A tryptophan on one of the β-strands is the most distinctive residue of this site on bS6, a small ribosomal subunit protein from Actinomycetota. Aliphatic and charged side chains share the strands with it, and a tyrosine-bearing loop completes the site.

Target sequence: MRPYEIVVILDAHLEEAAVQAVINRTGELLSASGGQLTRADKWGKRRLAYEIDHRSEGYYLLMEVSVEPDAVSELDRSLRLTEGVVRHKIVRMPEHSGARAARPRADEPALAGPEHTE

Starting nanobody (VHH) sequence: QVQLVESGGGLVQPGGSLRLSCVASGFTGYVISMNWFRQAPGKEREFVAGVLTFFGEYYYADSVKGRFTVSRDDAKNTVYLQMNSLKPEDTGVYYCKRDEAGRPDDLWGQGTQVTVSS

This is the structural model for those sequences.
């Protein structure tokens, strides 16, 4: 079992029950593969500085899970197929330290930037 | 104490370039996004460019697309805005905005003045 973080942007118009259903479904998938949902933080609605899939708001959800690495692709697929999930990303947590580390989840900058021909 | 400090503004001629920096300090939460906004005299603050940091997705306002590039240096907790082919309409105060999980209020820097004038 290895620890993972899952960050999800949900449709901001989902009712609380639908948000909770995403959490519950994740827990069920994990239980079926011997894993565990260890934390679910509802960060709530946030206004987006720009539109994502024609949305100006999103609901942010953080889940921490313990799962076998070979079951991560099933979890990823389930989230991709779930209505109301706008974006998700699963990141393996550091196994070291007993304390959780707060850090940005930045990827590389936009590399192709203004490679524009006019 | 959390703090955002913008720098790198100045006076340039049309067609010139500037590179803005935004240094964040005192933050301990999950960063959701880092964004640049600008405000021209007598106008409302408008989105310029940003990054949805957890997902590594970059967004640009149409007016700057192909001319401006957002980048990051996570080791320095810094986000950059490279501004090329500057136009008089790019004149304004440029603000950095950082959204964190678990923080209800938007935090803005003090801004840095950019003036594009012949």
């Amino acid at each position: 079992m290895r620890p993972y973080e899952i960050v999800v942007i949900l449709d901001a118009h989902l009712e609380e029950a639908a948000v909770q259903a995403v959490i519950n479904r994740t827990g069920e998938l994990l239980s079926a593969s011997g894993g565990q949902l260890t934390r679910a933080d509802k960060w709530g609605k946030r206004r987006l500085a720009y539109e994502i899939d024609h949305r100006s708001e999103g609901y942010y959800l953080l889940m921490e899970v313990s799962v076998e690495p070979d079951a991560v692709s099933e979890l990823d697929r389930s989230l991709r197929l779930t209505e109301g999930v706008v974006r998700h990303k699963i990141v393996r947590m550091p196994e070291h330290s007993g304390a959780r580390a707060a850090r940005p989840r930045a990827d590389e900058p936009a590399l192709a930037g203004p490679e524009h021909t006019e | 104490q959390v703090q955002l400090v913008e720098s790198g503004g100045g006076l340039v001629q049309p067609g010139g370039s500037l590179r803005l920096s935004c240094v964040a300090s005192g933050f301990t939460g999950y960063v959701i996004s880092m964004n640049w906004f600008r405000q021209a005299p007598g106008k409302e603050r408008e989105f310029v460019a940003g990054v949805l940091t957890f997902f590594g997705e970059y967004y640009y306002a149409d007016s700057v697309k192909g001319r401006f590039t957002v980048s990051r240096d996570d080791a320095k907790n810094t986000v950059y805005l490279q501004m090329n082919s500057l136009k008089p309409e790019d004149t304004g105060v440029y603000y950095c905005k950082r959204d964190e999980a678990g923080r209800p209020d938007d935090l803005w820097g003090q801004g840095t003045q950019v003036t594009v004038s012949s």

All structures and changes in binding were computed, and none was measured. A script chose the substitutions, and each mutant was built on and compared with the template, the best design up to that point. Residues are numbered sequentially along each chain, without an antibody numbering scheme.

## Mutant 1: F55Y/Y59S

F55Y/Y59S on the binder sent predicted binding far below that of the template. In CDR2, Phe55 had packed against target Val7, Ile9, Arg87, His88 and Lys89, and Tyr59 against target Tyr50. The mutant could not be placed reliably on the target, and the two substitutions could not be judged separately.

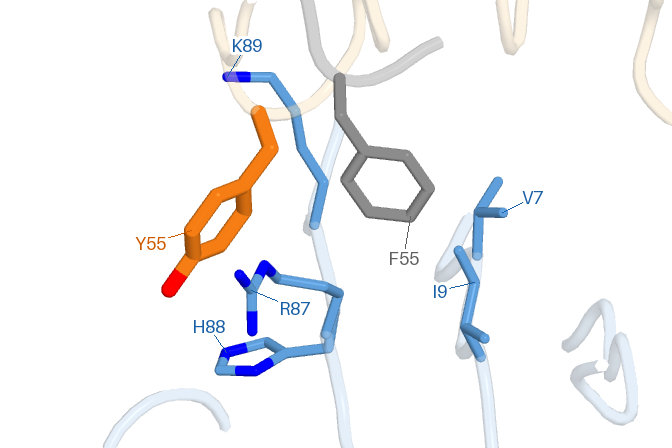
F55Y is shown with the old side chain in gray, the new one in orange, and target Val7, Ile9, Arg87, His88 and Lys89 in blue. Dashes in these pictures mark polar contacts in a single prediction; the text follows the consensus of the predictions, so the two can differ.

## Mutant 2: E100Y

The predicted effect of E100Y on binding was neutral, and the template was kept. Glu100 in CDR3 had formed a backbone hydrogen bond with target Arg46, whereas Tyr100 only grazed that residue in a shifted pose. The glutamate's charge therefore seemed dispensable.

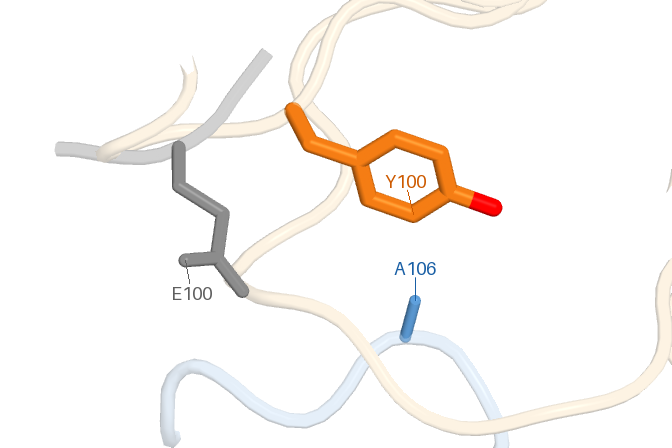
E100Y is shown with target Ala106.

## Mutant 3: F55Y

With F55Y alone, the binder was predicted to rank below the template, and no reliable binding mode emerged. Tyrosine adds only a hydroxyl to phenylalanine, but that polar group may have been poorly accommodated beside target Val7 and Ile9. The drop was smaller than with F55Y/Y59S, hinting that Tyr59 also contributed.

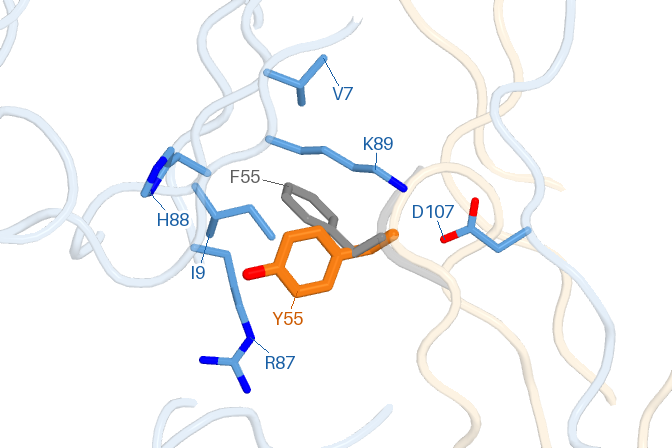
F55Y is laid onto the template's pose, with target Val7, Ile9, Arg87, His88 and Lys89.

## Mutant 4: Y30R

For predicted binding to the target, Y30R was detrimental. Tyr30 in CDR1 had hydrogen-bonded to target Glu5 and packed against Glu5, Trp43, Leu62 and Arg105. Arginine could in principle pair with Glu5, but the mutant's placement was uncertain. A flexible, charged chain was probably a poor replacement for a ring against Trp43 and Leu62.

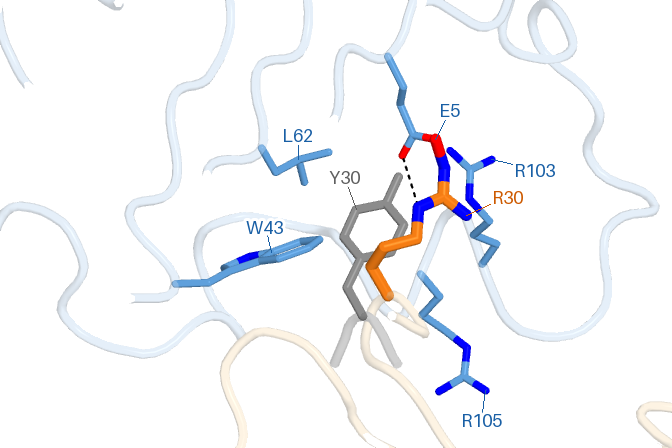
Y30R is shown with target Glu5, Trp43, Leu62, Arg103 and Arg105.

## Mutant 5: F55L

F55L appeared to leave predicted affinity lower, and the modelled complex was too uncertain to assign contacts. Leucine is nonpolar but smaller than phenylalanine and lacks its flat face. It may have been unable to span the patch from target Val7 and Ile9 to Arg87, His88 and Lys89.

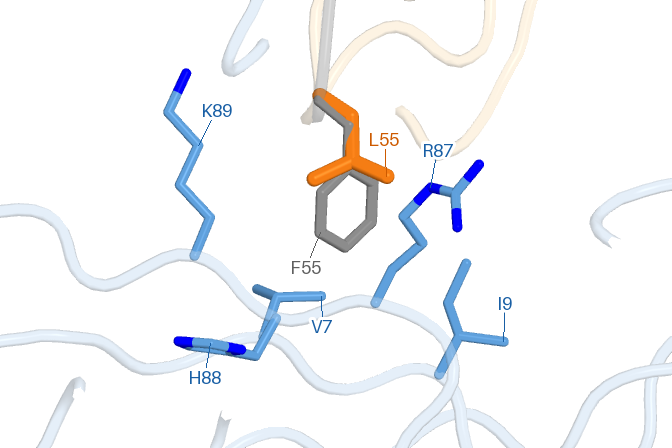
F55L is laid onto the template's pose, with target Val7, Ile9, Arg87, His88 and Lys89.

## Mutant 6: G102Y

G102Y on the binder raised predicted binding, and this mutant became the template. Gly102 in CDR3 had made only glancing contact with target Arg46. Tyr102 packed against target Trp43 and hydrogen-bonded to Arg39, Asp41 and Trp43. A ring bearing a hydroxyl plausibly suited this mixed aromatic and charged surface. As the pose shifted, binder Ala101 gained a backbone hydrogen bond with target Arg46, and binder Leu52 lost one with target Tyr50.

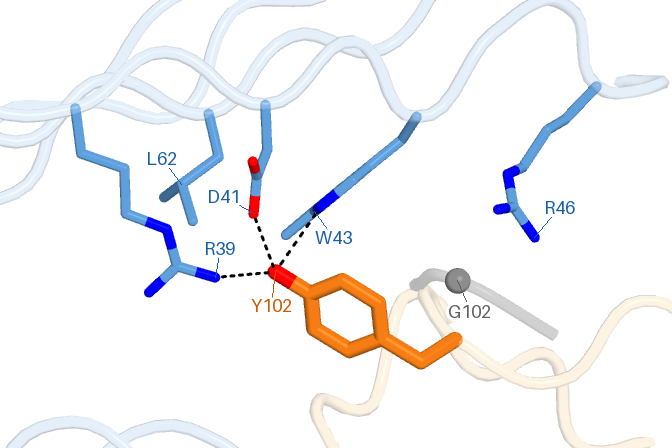
G102Y is shown with target Arg39, Asp41, Trp43, Arg46 and Leu62.

## Mutant 7: F55Y

On the new template, the predicted effect of F55Y was strongly detrimental. In a shifted pose, Tyr55 retained the packing against target Ile9, Arg87, His88 and Lys89, but exchanged packing on Val7 for a hydrogen bond to its backbone. That bond evidently did not make up for disturbing a close nonpolar fit.

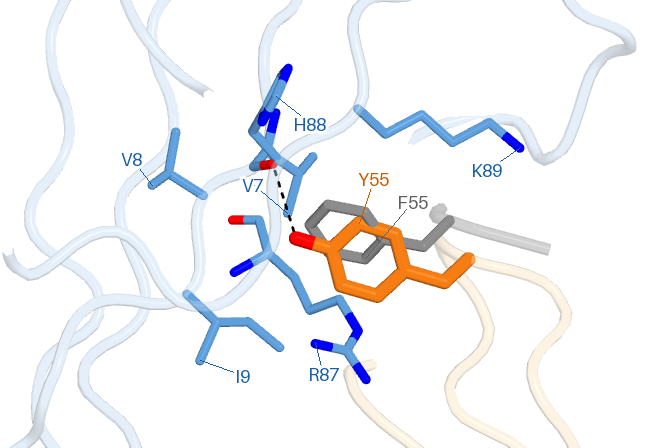
F55Y is shown with target Val7, Val8, Ile9, Arg87, His88 and Lys89.

## Mutant 8: Y30F/Y58N

With Y30F/Y58N, the binder was expected to rank below the template. Tyr30 had hydrogen-bonded to target Glu5 and packed against target Glu5, Trp43 and Ala102. After a change of pose, Phe30 packed against target Trp43 and Arg100, with no bond to Glu5. Position 58 in CDR2 made no persistent contact as either residue. The missing hydroxyl was a plausible cause, although Y58N could not be excluded.

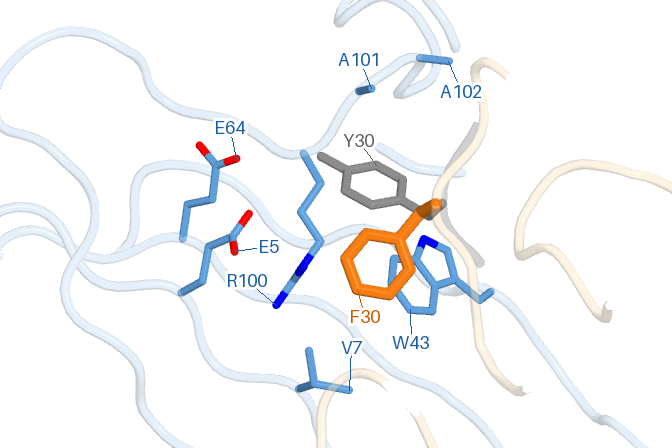
Y30F is shown with nearby target residues, including Glu5, Trp43, Arg100 and Ala102.

## Mutant 9: F55R

For predicted binding, F55R was highly detrimental, and no dependable pose was obtained. The substitution put a positive charge where the ring had lain against target Arg87 and Lys89. Repulsion and poorer packing on Val7 and Ile9 may both have contributed.

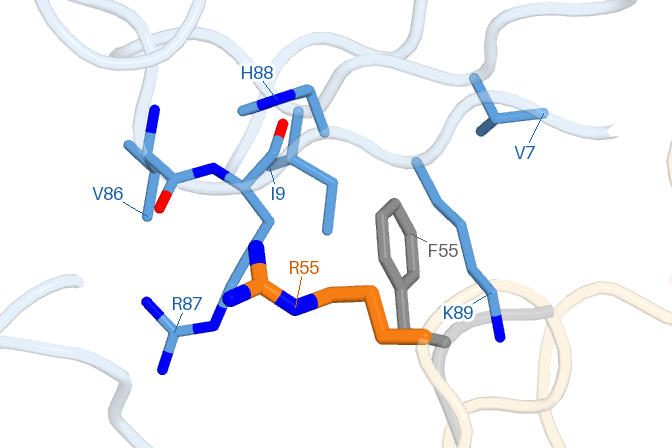
F55R is laid onto the template's pose, with target Val7, Ile9, Val86, Arg87, His88 and Lys89.

## Mutant 10: Y30W

Y30W appeared to lower the computed affinity. The pose moved, and Trp30 packed against target Glu5, Trp43 and Leu62 without the tyrosine's hydrogen bond to Glu5. Together with the arginine and phenylalanine mutants, this suggested that the position needed both a ring and a suitably placed hydrogen-bond donor.

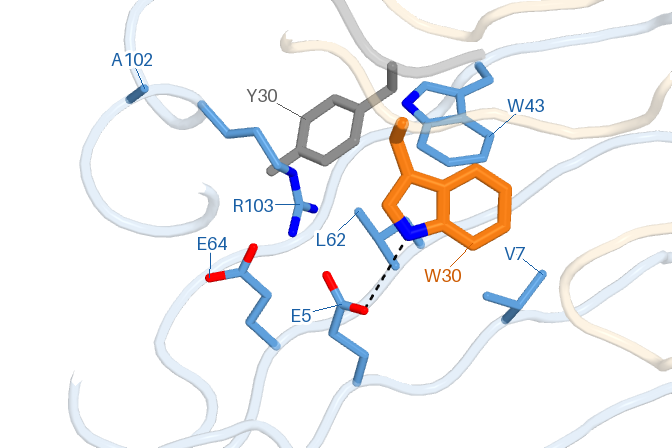
Y30W is shown with nearby target residues, including Glu5, Trp43, Leu62 and Ala102.

## Mutant 11: Y102S

Y102S on the binder brought predicted binding down. The pose shifted, and Ser102 made no lasting target contact, forfeiting the packing on Trp43 and the hydrogen bonds to Arg39, Asp41 and Trp43. Serine retains a hydroxyl but presumably lacked the reach and surface that the ring provided.

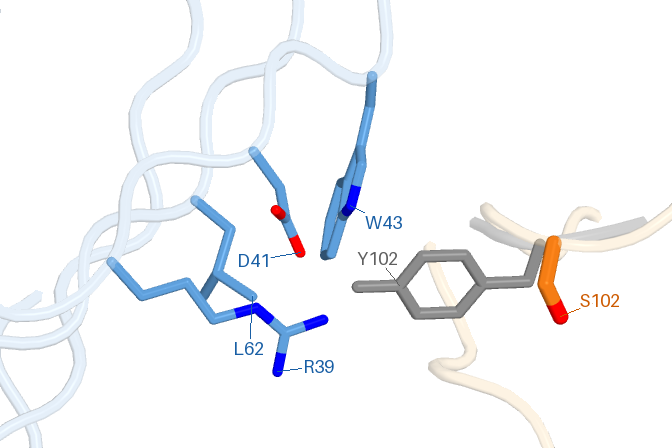
Y102S is shown with target Arg39, Asp41, Trp43 and Leu62.

## Mutant 12: I32L/P104E

The predicted effect of I32L/P104E was favorable, and both substitutions were carried forward. Leu32 in CDR1 packed against target Trp43, Arg46 and Tyr60, as Ile32 had. In CDR3, Pro104 had made no persistent contact, while Glu104 lightly touched target Arg46. The pose shifted, bringing binder Leu52 against target Ile52 and binder Asp74 against target Arg105. Leucine's different branching or a negative charge near Arg46 may have helped, but neither was tested alone.

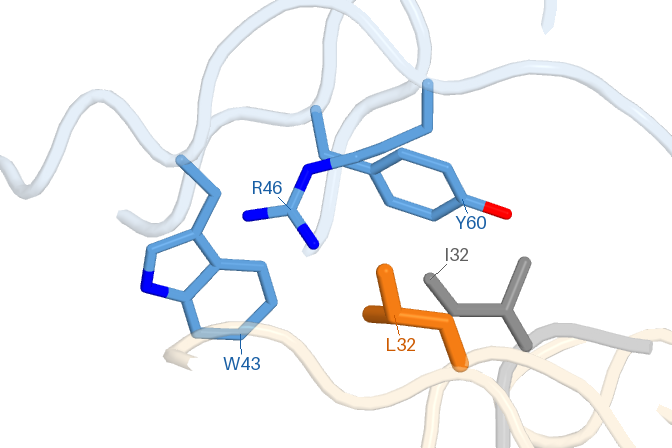
I32L is shown with target Trp43, Arg46 and Tyr60.

## Mutant 13: A101W

With A101W, the binder was predicted to rank far below the template. Ala101 in CDR3 had packed against target Trp43 and formed a backbone hydrogen bond with Arg46. Trp101 lost that bond and packed against target Val7, Trp43, Tyr60, Leu61 and Leu62.

In the altered pose, binder Phe54 gained packing on target Lys89 and Val91, but binder Tyr30, Leu32 and Asn35 lost their packing on target Trp43, Arg46 and Ala49, respectively. The bulky indole seemed to make its contacts at its neighbors' expense.

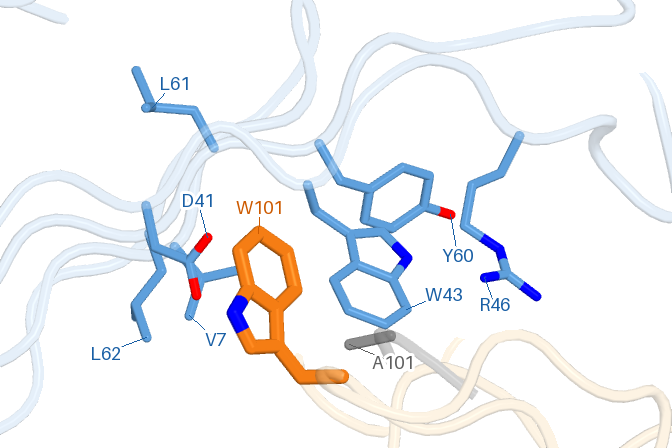
A101W is shown with target Val7, Asp41, Trp43, Arg46, Tyr60, Leu61 and Leu62.

## Mutant 14: V31I/F55V

For modelled binding, V31I/F55V was severely detrimental. Val31 in CDR1 had packed against target Pro104, whereas Ile31 had no stable contact. Val55 lost the phenylalanine's packing on target Val7 and Ile9 and only skimmed Arg87, His88 and Lys89.

The pose changed, with binder Phe54 gaining target Ile9 and Lys89, and binder Tyr102 gaining target Leu62. Meanwhile, binder Tyr30 lost target Trp43 and Leu62, and binder Leu32 lost target Arg46. The other results at position 55 pointed to the missing ring, although V31I may have shared in the loss.

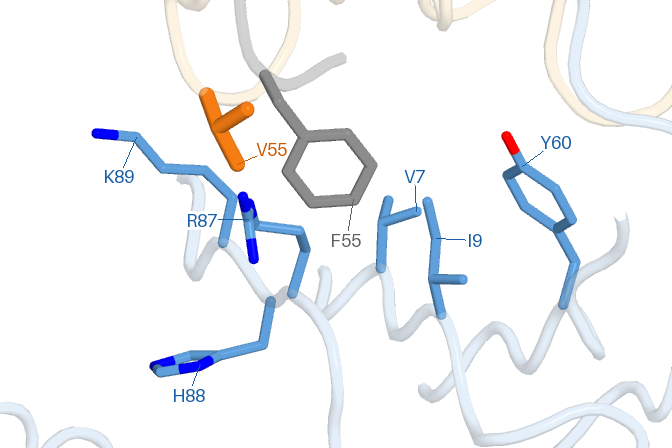
F55V is shown with target Val7, Ile9, Tyr60, Arg87, His88 and Lys89.

## Mutant 15: T53W

T53W appeared to leave predicted affinity higher, and it entered the template. Thr53 in CDR2 had packed against target Pro104, but Trp53 had no consistent target contact. The pose shifted, and binder Asn35 and Asp74 lost their packing on target Ala49 and Arg105, respectively. These contacts did not explain the gain, which may have arisen indirectly through the shape of the loop.

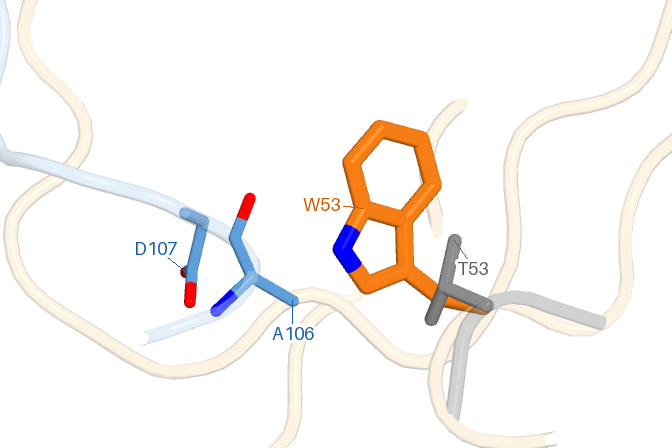
T53W is shown with target Ala106 and Asp107, with the previous binder laid onto the new pose.

## Mutant 16: G26R

G26R on the binder left predicted binding essentially flat, and it was not retained. Gly26 in CDR1 had no regular target contact, while Arg26 formed a salt bridge with target Glu108 in a shifted pose. This pair lay outside the main site, near the target's C-terminus, where solvent exposure and mobility may have limited its value.

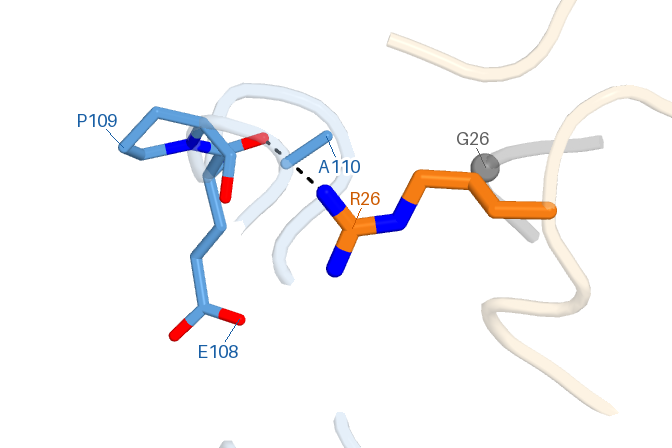
G26R is shown with target Glu108, Pro109 and Ala110, with the previous binder laid onto the new pose.

## Mutant 17: S33K

The predicted effect of S33K on binding was strongly detrimental. Ser33 in CDR1 had just brushed target Tyr50, whereas Lys33 hydrogen-bonded to the backbone of target Arg47 as the pose shifted. The new bond did not account for the loss. A long cationic chain may have crowded this loop or been repelled by target Arg46 and Arg47.

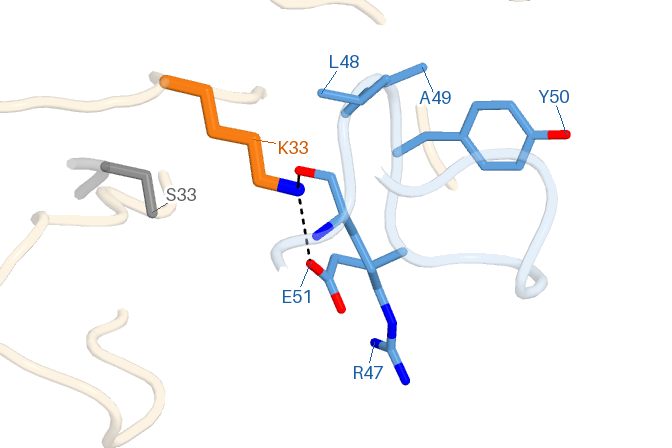
S33K is shown with target Arg47, Leu48, Ala49, Tyr50 and Glu51.

## Final design and requirements of the site

The best design was mutant 15, carrying I32L/T53W/G102Y/P104E. Its predicted binding was far better than that of the starting nanobody, and its interface was modelled with confidence.

Final sequence: QVQLVESGGGLVQPGGSLRLSCVASGFTGYVLSMNWFRQAPGKEREFVAGVLWFFGEYYYADSVKGRFTVSRDDAKNTVYLQMNSLKPEDTGVYYCKRDEAYREDDLWGQGTQVTVSS

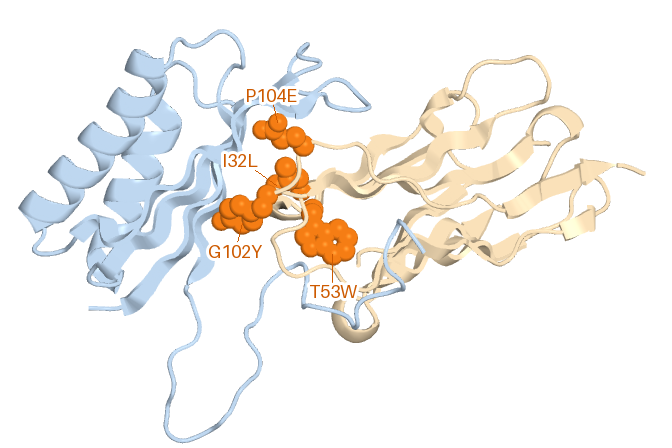
The final complex is shown with the target in pale blue, the binder in pale orange, and side chains that differ from the start as orange spheres.

The predictions favored an interface centered on target Trp43, which was contacted by binder Tyr30, Leu32, Phe54, Ala101 and Tyr102. Tyrosine was preferred at positions 30 and 102, where ring packing was combined with hydrogen bonds, to target Glu5 from the former and to Arg39, Asp41 and Trp43 from the latter. Position 32 accommodated an aliphatic side chain against target Trp43, Arg46 and Tyr60. Position 101 favored a small one, and both it and Glu100 made backbone hydrogen bonds with target Arg46.

On the patch formed by target Val7, Ile9, Arg87, His88 and Lys89, the predictions favored phenylalanine at binder position 55 over every replacement tried. Beside it, binder Leu52 and Phe54 covered target Ile9 and Val7, and binder Glu57 formed a salt bridge with target Arg87. Binder Phe47 and Tyr59 packed against the target's Tyr50 loop, although none of these supporting positions was varied alone. Trp53 was favored without a clear structural explanation.

The predictions disfavored polar, charged or smaller residues at binder position 55, replacement of either Tyr30 or Tyr102, tryptophan at 101 and lysine at 33. An added hydrogen bond or salt bridge was not sufficient in itself, and the computed results favored new contacts that left the packing around target Trp43 and Val7 intact.